# Side-chain replacements in a minibinder against a hydrogenase maturation protease

The target was a hydrogenase maturation protease from Propionibacteriales.

Target sequence: MTAAARALVVGIGSPDAGDDAVGLLVAEAVARFGLPDVEVLTHEDPTDLTLLWQGRSRAVVVDAVRSGAPAGTVVTVDALTQPLPGGRSSGTHDFGLASAIALSRALGTLPGRLTVVGVEGVAFAPGDPVSPAVAAAIGRAAAVVREILDKPSHDPAW

Starting binder sequence: MSEEFKEVIREALELLPESKEEFRERYESPEFQRAWREARNEEERAFVTLVAFVEAHEEAREEYREFLDEYREELERRR

In silico complex, binder last:
């Protein structure tokens, strides 16, 4: 493996539980953009992030959220300074991601920038298909990820 | 946050591949979620997380029990 790419995109989710697949599907769409210097990965368990994002200048995490907004809504959070969307605790990836952030912050191994892109889901039962609203949001969420990665972080003269 | 605390986190993370499923069960539990909401700062949230992680791994539970008990008392003194 070459030196780690400066930016990391990780889609979090499960392919077998309806809208929980959205992070995986968005990451797949982002990978098809062919962005230079961006590594795109998919993982089911957000606690894997503790190892993946060490040393990265930027990371974008894409995940399903359940905050009560309409299904398919795309939200963006600066996870270094803001609470995660939905911060509610309905037994989703939210606590896994929050745990990964907490441990990495304590160790000083968080990426220089960390953005969470959430897609509101509505159907999460095992065997559920991806809902139409979430399926329609995949392209928009991928475009949001691309837009985030196009922004300079703190020093545009790099 | 003490250097000993950070070192314990670092050591515990080496166990992550072996304990992921049990750790997931714990951070998805109502007990963890309550403790998380009651945490007042980043250090307490890291501690709540470390406890869940250590308890998910049987060998780590025995190794770090005394450290966790002492650190919990330290955090309570600072409340």
């Amino acid at each position: 493996m070459t030196a780690a790419a400066r930016a990391l995109v990780v889609g979090i989710g499960s392919p077998d539980a309806g809208d929980d697949a959205v992070g995986l599907l968005v990451a797949e769409a982002v990978a098809r953009f062919g962005l230079p210097d961006v590594e795109v990965l998919t993982h089911e368990d957000p606690t894997d992030l503790t190892l993946l994002w060490q040393g990265r200048s930027r990371a974008v995490v894409v995940d399903a959220v359940r905050s009560g907004a309409p299904a398919g809504t795309v939200v963006t959070v600066d996870a270094l300074t803001q609470p995660l969307p939905g911060g509610r605790s309905s037994g989703t990836h939210d606590f896994g991601l929050a745990s990964a952030i907490a441990l990495s912050r304590a160790l000083g191994t968080l990426p220089g920038r960390l953005t969470v892109v959430g897609v509101e889901g509505v159907a999460f039962a095992p065997g559920d298909p991806v809902s139409p609203a979430v399926a329609a949001a995949i392209g928009r969420a991928a475009a949001v990820v691309r837009e985030i990665l196009d922004k300079p972080s703190h020093d545009p003269a790099w | 946050m003490s250097e000993e605390f950070k070192e314990v986190i670092r050591e515990a993370l080496e166990l992550l591949p072996e304990s992921k499923e049990e750790f997931r069960e714990r951070y998805e539990s109502p007990e963890f979620q309550r403790a998380w909401r009651e945490a007042r700062n980043e250090e307490e949230r890291a501690f709540v997380t470390l406890v869940a992680f250590v308890e998910a791994h049987e060998e780590a539970r025995e190794e770090y029990r005394e450290f966790l008990d002492e650190y919990r008392e330290e955090l309570e003194r600072r409340r």

Every structure and every effect on binding described here was a computational prediction, not a measurement.

## Step 1: Tyr27Arg + Gln33Ala

Once Tyr27Arg + Gln33Ala was introduced, the predicted interaction strengthened. Binder Tyr27 had hydrogen-bonded to target Asp45 and rested against Thr47, Phe95 and Gly96. Arginine kept the Gly96 contact and made a salt bridge with Asp45, while binder Ala33 still reached target Phe95. Charge pairing plausibly helped, although neither replacement was tested alone. This variant became the working design.

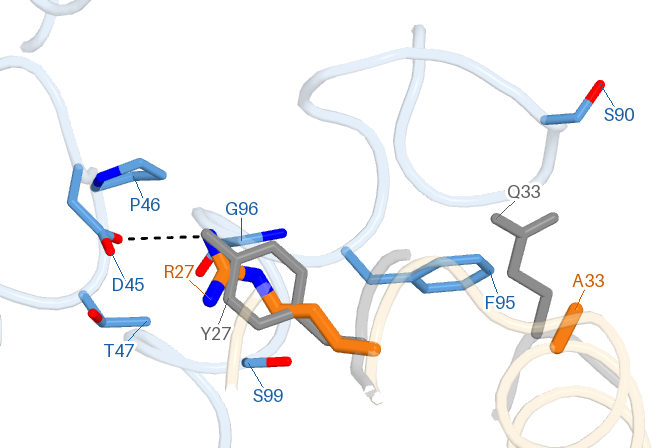
Tyr27Arg + Gln33Ala near target Asp45, Thr47, Phe95 and Gly96, with old side chains gray, new ones orange and target residues blue. Throughout, dashed lines are the polar contacts of just the one model drawn; the text follows the consensus of the predictions, so the two can differ.

## Step 2: Leu13Ile + Arg27Trp

The modelled effect of Leu13Ile + Arg27Trp was a sharp reduction in target engagement. Binder Ile13 kept target Thr50 and added Leu51 and Leu103. Binder Trp27 lay against target Phe95 and Gly96 but could not bridge to Asp45, a loss the added nonpolar contacts may not have repaid. Neither replacement was kept.

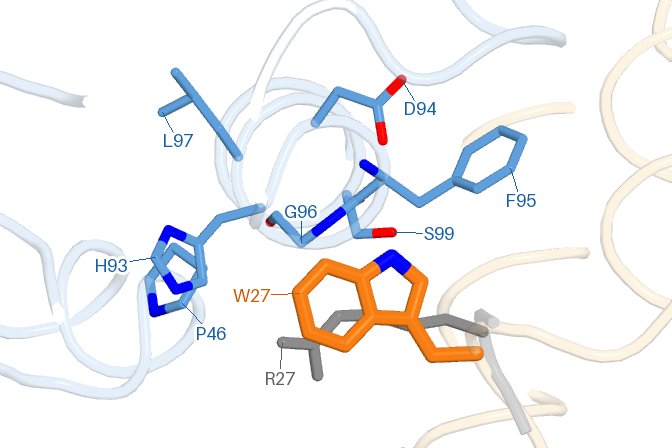
Arg27Trp beside target Pro46, Phe95 and Gly96.

## Step 3: Phe32Met + Ala46Leu

With Phe32Met + Ala46Leu, the binder was predicted to bind far less avidly, and both were dropped. Binder Leu46 met target Ala102 and Leu103 more fully than alanine had. However, binder Met32 only grazed target Phe95, which also lost binder Ala33, and binder Lys20 no longer rested against target Asp45. Loosened packing around Phe95 was one possible cause, and extra bulk at position 46 another.

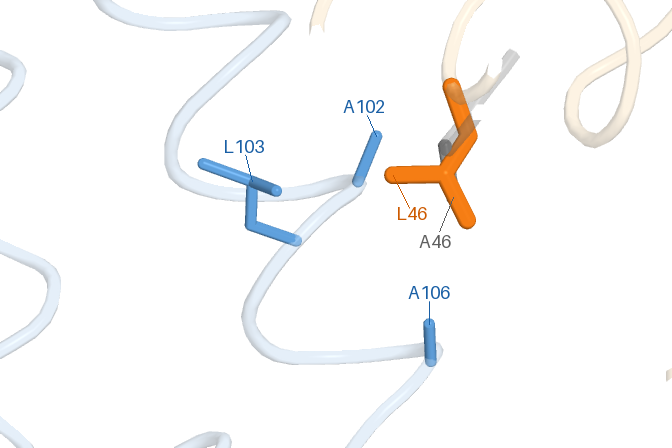
Ala46Leu facing target Ala102, Leu103 and Ala106.

## Step 4: Arg10Phe + Phe32Leu

Against the working design, Arg10Phe + Phe32Leu was computed to be much weaker and was discarded. Binder Arg10 had leaned on target Leu107, and binder Phe32 on target Phe95. The variant could not be placed reliably on the target, so there were no new contacts to interpret.

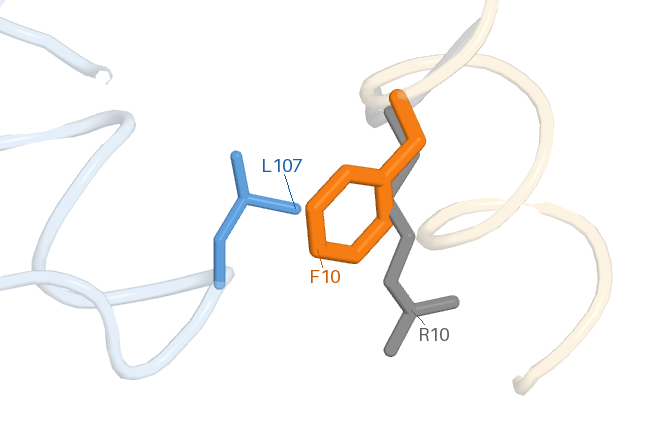
Arg10Phe with target Leu107.

## Step 5: Glu28Lys + Phe32Tyr

Glu28Lys + Phe32Tyr was expected to leave the complex about as stable as before. Binder Glu28 had only brushed target Thr92, whereas lysine reached Asp94. Binder Arg27 also engaged Asp94, and binder Arg24 gained a salt bridge to target Glu44, without evident net benefit. Binder Tyr32 stayed against target Phe95, suggesting that another aromatic ring was acceptable there. The working design was unchanged.

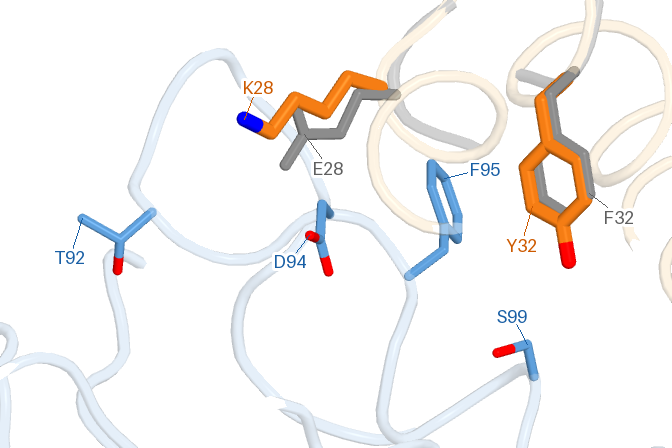
Glu28Lys + Phe32Tyr near target Thr92, Asp94 and Phe95.

## Step 6: Leu13Gln + Arg27Lys

Leu13Gln + Arg27Lys was, by prediction, probably much looser than the working design and was not retained. Binder Gln13 hydrogen-bonded to target Thr50 where leucine had packed, and binder Ile9 lost target Leu103. Binder Lys27 hydrogen-bonded to target Thr47 but gave up Asp45 and Gly96, so in this variant a positive charge did not reproduce arginine's contacts.

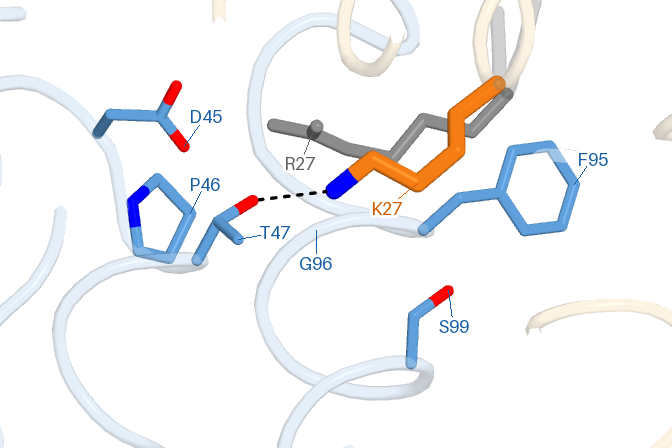
Arg27Lys among target Asp45, Thr47 and Gly96.

## Step 7: Arg10Ala + Glu42Ile

Once Arg10Ala + Glu42Ile was in place, the modelled interaction weakened greatly. Binder Ala10 scarcely reached target Leu107, and binder Ile42 touched target Arg105 without glutamate's salt bridge. Either loss could have outweighed a new contact between binder Trp36 and target Ser99. The pair was set aside.

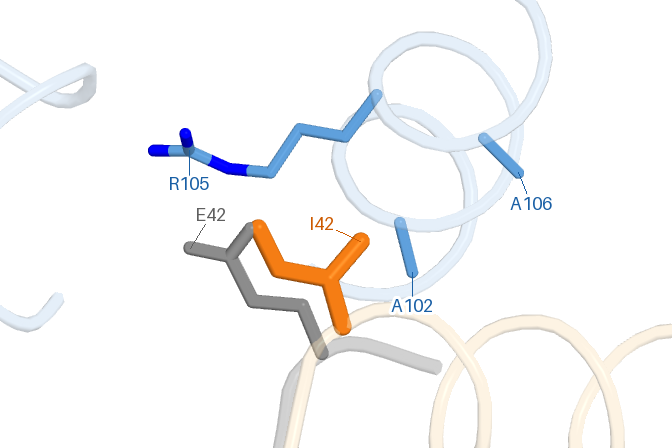
Glu42Ile next to target Ala102, Arg105 and Ala106.

## Step 8: Ile9Asp + Glu28Lys

Ile9Asp + Glu28Lys reduced predicted engagement far below that of the working design, which stood. Binder Ile9 had nestled against target Leu103 and Leu107, whereas aspartate only skimmed Leu107. Binder Lys28 again met target Asp94. Other contacts rearranged, with binder Met1 and Arg10 losing their packing and Arg27 its salt bridge. Since Lys28 had been tolerated in step 5, the likelier problem was a carboxylate facing leucines.

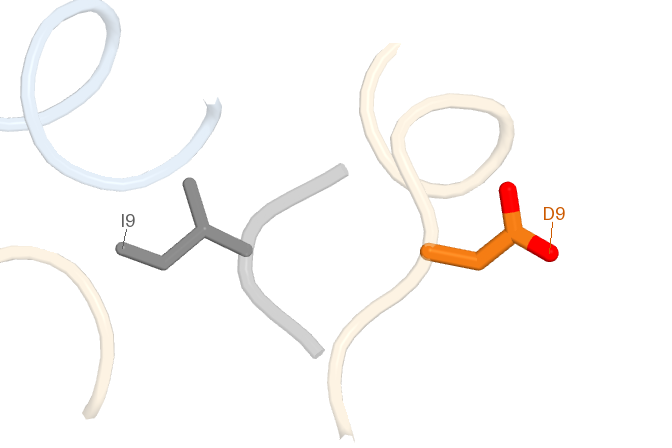
Ile9Asp, with the old binder laid onto the new pose and no target residue near enough to draw.

## Step 9: Ile9Met + Lys20Arg

With Ile9Met + Lys20Arg, the binder was expected to bind less avidly, and the pair was not adopted. Binder Met9 kept target Leu103 and Leu107 and added Ala106. Binder Arg20 formed salt bridges with target Asp45 and Asp48, where lysine had bridged only to Asp48. Meanwhile, binder Arg27 traded its Asp45 bridge for a hydrogen bond to target Thr47. These contacts did not clearly explain the decline.

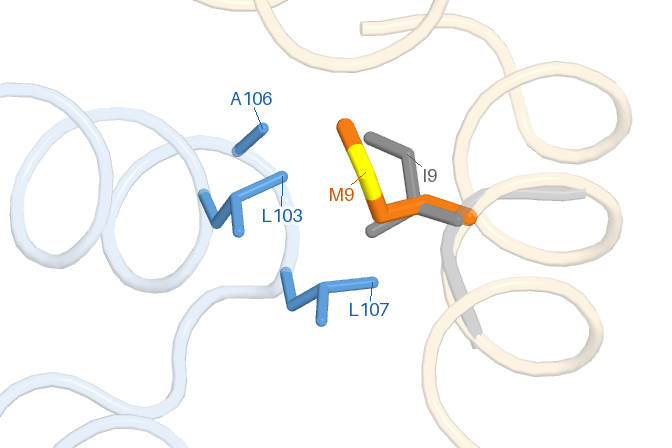
Ile9Met alongside target Leu103, Ala106 and Leu107.

## Step 10: Arg10Lys + Glu42Arg

Compared with the working design, Arg10Lys + Glu42Arg gave far weaker computed binding and was rejected. Neither new side chain held a consistent contact, the binder shifted, and its Met1 left target Ala106. Reversing the charge at position 42 removed the salt bridge to target Arg105 and plausibly repelled it, though losing the contact between binder Arg10 and target Leu107 may also have mattered.

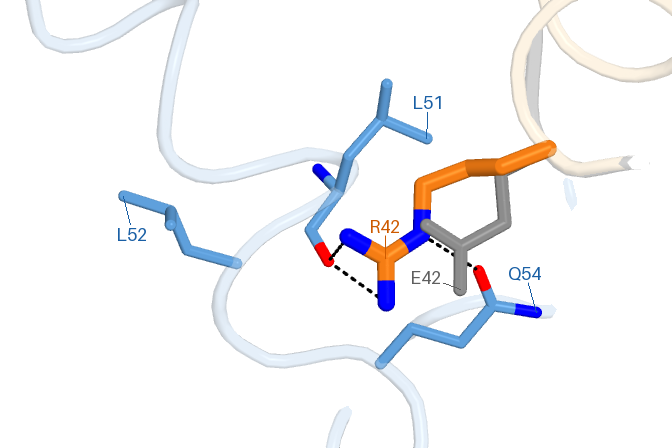
Glu42Arg with target Leu51, Leu52 and Gln54, the old binder superimposed on the new pose.

## Step 11: Leu16Thr + Arg27Tyr

Leu16Thr + Arg27Tyr was expected to weaken the complex severely, and it went no further. Binder Tyr27 recovered its original contacts, exchanging the salt bridge to target Asp45 for a hydrogen bond. Binder Leu16 had covered target Thr47, but the shorter threonine found no stable partner. Both changes may have contributed.

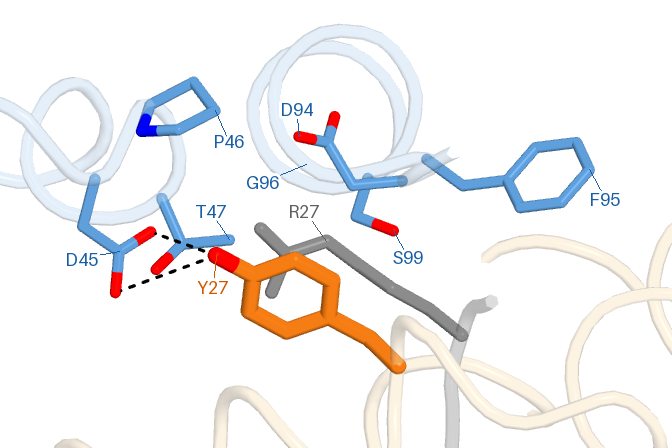
Arg27Tyr near target Asp45, Thr47, Phe95 and Gly96.

## Step 12: Arg45Met + Ala46Tyr

The prediction flagged Arg45Met + Ala46Tyr as probably far looser than the working design, which was retained. Binder Arg45 and Ala46 had made only glancing contact with the target helix around Ala102. No trustworthy arrangement emerged for the variant, so crowding by the large tyrosine remained a conjecture.

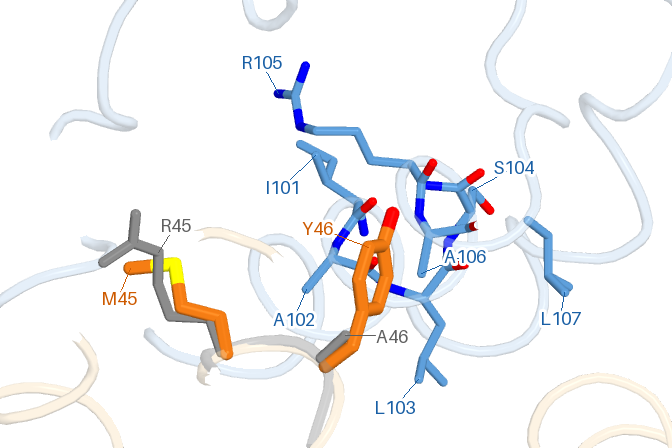
Arg45Met + Ala46Tyr laid onto the earlier design's pose, beside target Ala102, Leu103 and Ala106.

## Step 13: Trp36Tyr + Ala46Tyr

Once Trp36Tyr + Ala46Tyr was made, the computed interaction weakened sharply. The binder moved, and its Tyr46 hydrogen-bonded to target Thr50 amid Leu51, Gln54, Leu107 and Thr109. Binder Trp36 had lain against target Phe95 and Ala98, but Tyr36 merely brushed Gln54. Binder Arg10, Arg27 and Ala33 also lost contacts. Tyr46 may have found room only at the expense of the original interface, and neither replacement was kept.

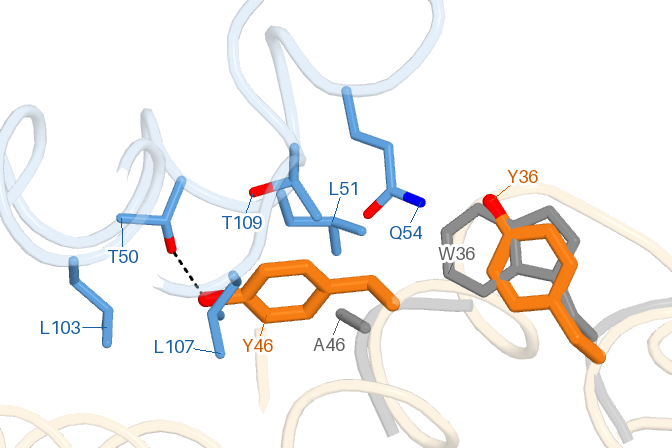
Trp36Tyr + Ala46Tyr with target Thr50, Leu51, Gln54 and Leu107, the old binder overlaid on the new pose.

## Step 14: Ile9Leu + Glu42Asp

The predicted effect of Ile9Leu + Glu42Asp was a large drop in engagement, and the pair was discarded. Binder Leu9 still met target Leu103 and Leu107, and binder Asp42 still bridged to target Arg105. The contacts offered no explanation, although altered branching or a shorter acid might have worsened the fit.

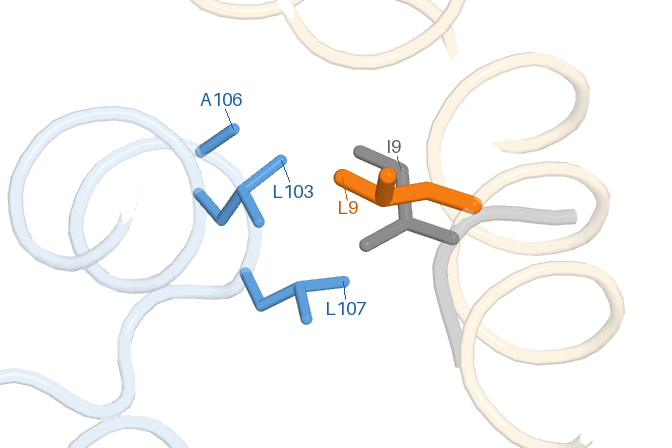
Ile9Leu facing target Leu103, Ala106 and Leu107.

## Step 15: Lys20Arg + Trp36Phe

With Lys20Arg + Trp36Phe, the binder was predicted to bind more avidly. Binder Arg20 again bridged to target Asp45 as well as Asp48, and binder Arg27 gained a hydrogen bond to target Thr47. Binder Phe36 kept target Phe95 and Ala98 and added Ser99, perhaps because the smaller ring seated more snugly. Arg20 had also been part of the decline in step 9, so its bridges did not guarantee a gain. Both replacements entered the working design.

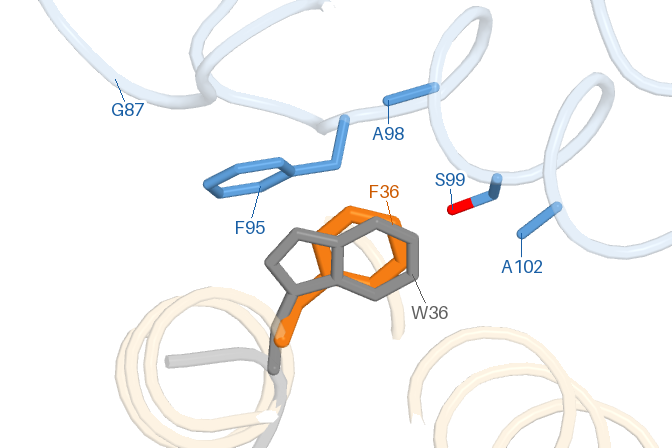
Trp36Phe among target Phe95, Ala98, Ser99 and Ala102.

## Step 16: Arg24Glu + Thr49Val

Set against the new working design, Arg24Glu + Thr49Val was modelled as much weaker and was dropped. Binder Arg24 had lightly touched target Asp45, whereas glutamate made no lasting contact. Binder Val49 met target Ser99 and Leu103 as threonine had, but binder Phe36 lost Ser99. An added acid near the target's aspartates, or the missing threonine hydroxyl, could have been responsible.

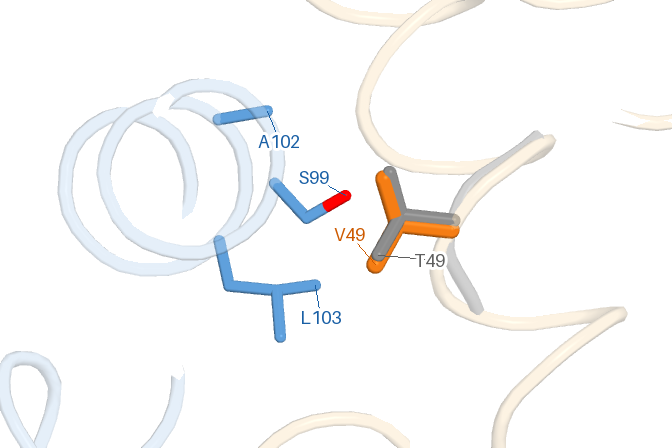
Thr49Val beside target Ser99, Ala102 and Leu103.

## Step 17: Phe23Tyr + Ala33Gln

Phe23Tyr + Ala33Gln was expected to leave binding essentially unchanged, and it was not carried forward. Binder Tyr23 kept target Thr47, which binder Phe53 now also touched, and binder Gln33 met target Phe95 as alanine had. Both positions seemed to tolerate these alternatives, at least together.

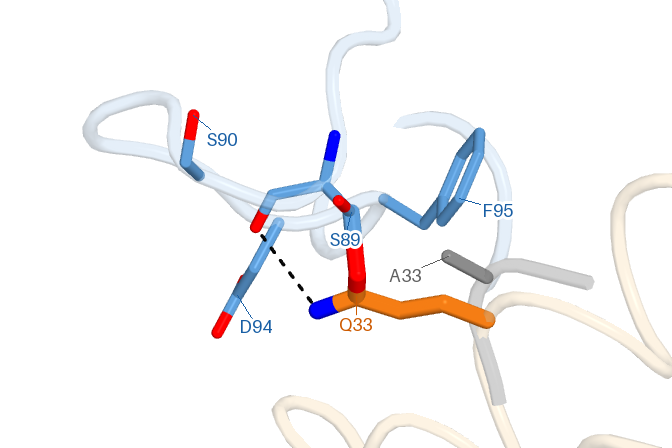
Ala33Gln near target Ser89, Ser90, Asp94 and Phe95.

## The final design: Lys20Arg + Tyr27Arg + Gln33Ala + Trp36Phe

The best design overall came from step 15 and included the replacements from step 1. It was predicted to bind better than the starting binder, with a confidently modelled interface.

Final binder sequence: MSEEFKEVIREALELLPESREEFRERRESPEFARAFREARNEEERAFVTLVAFVEAHEEAREEYREFLDEYREELERRR

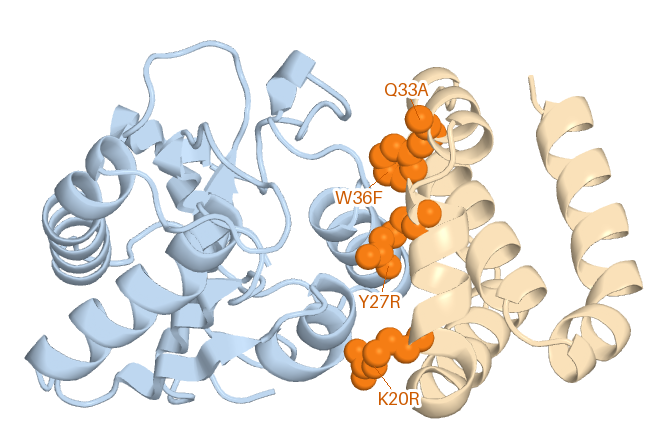
The whole final complex, with the target pale blue, the binder pale orange and side chains that differ from the start as orange spheres.

## What the predictions favored

Because replacements came in pairs, preferences at single positions remained inferences. Around target Asp45, Thr47 and Asp48, the predictions favored arginines at binder positions 20 and 27. In the final complex, Arg20 bridged both acids, while Arg27 hydrogen-bonded to Thr47 and lay over target Phe95 and Gly96. Nearby, binder Leu13 covered target Thr50, and binder Leu16 and an aromatic residue at 23 covered Thr47.

Target Phe95 was best served by aromatic neighbours on the binder, phenylalanine or tyrosine at 32 and phenylalanine at 36. Along the target helix, the favored arrangement put binder Ile9 against Leu103 and Leu107, binder Arg10 against Leu107, binder Thr49 against Ser99 and Leu103, and binder Glu42 in a salt bridge with Arg105.

The predictions disfavored binders carrying bulk in place of Ala46, an acid at 9 or 24, a nonaromatic residue at 32, or any tested substitute for Ile9, Arg10, Leu13, Arg27 or Glu42. Even conservative replacements could be costly, and extra contacts alone were a poor guide to predicted affinity.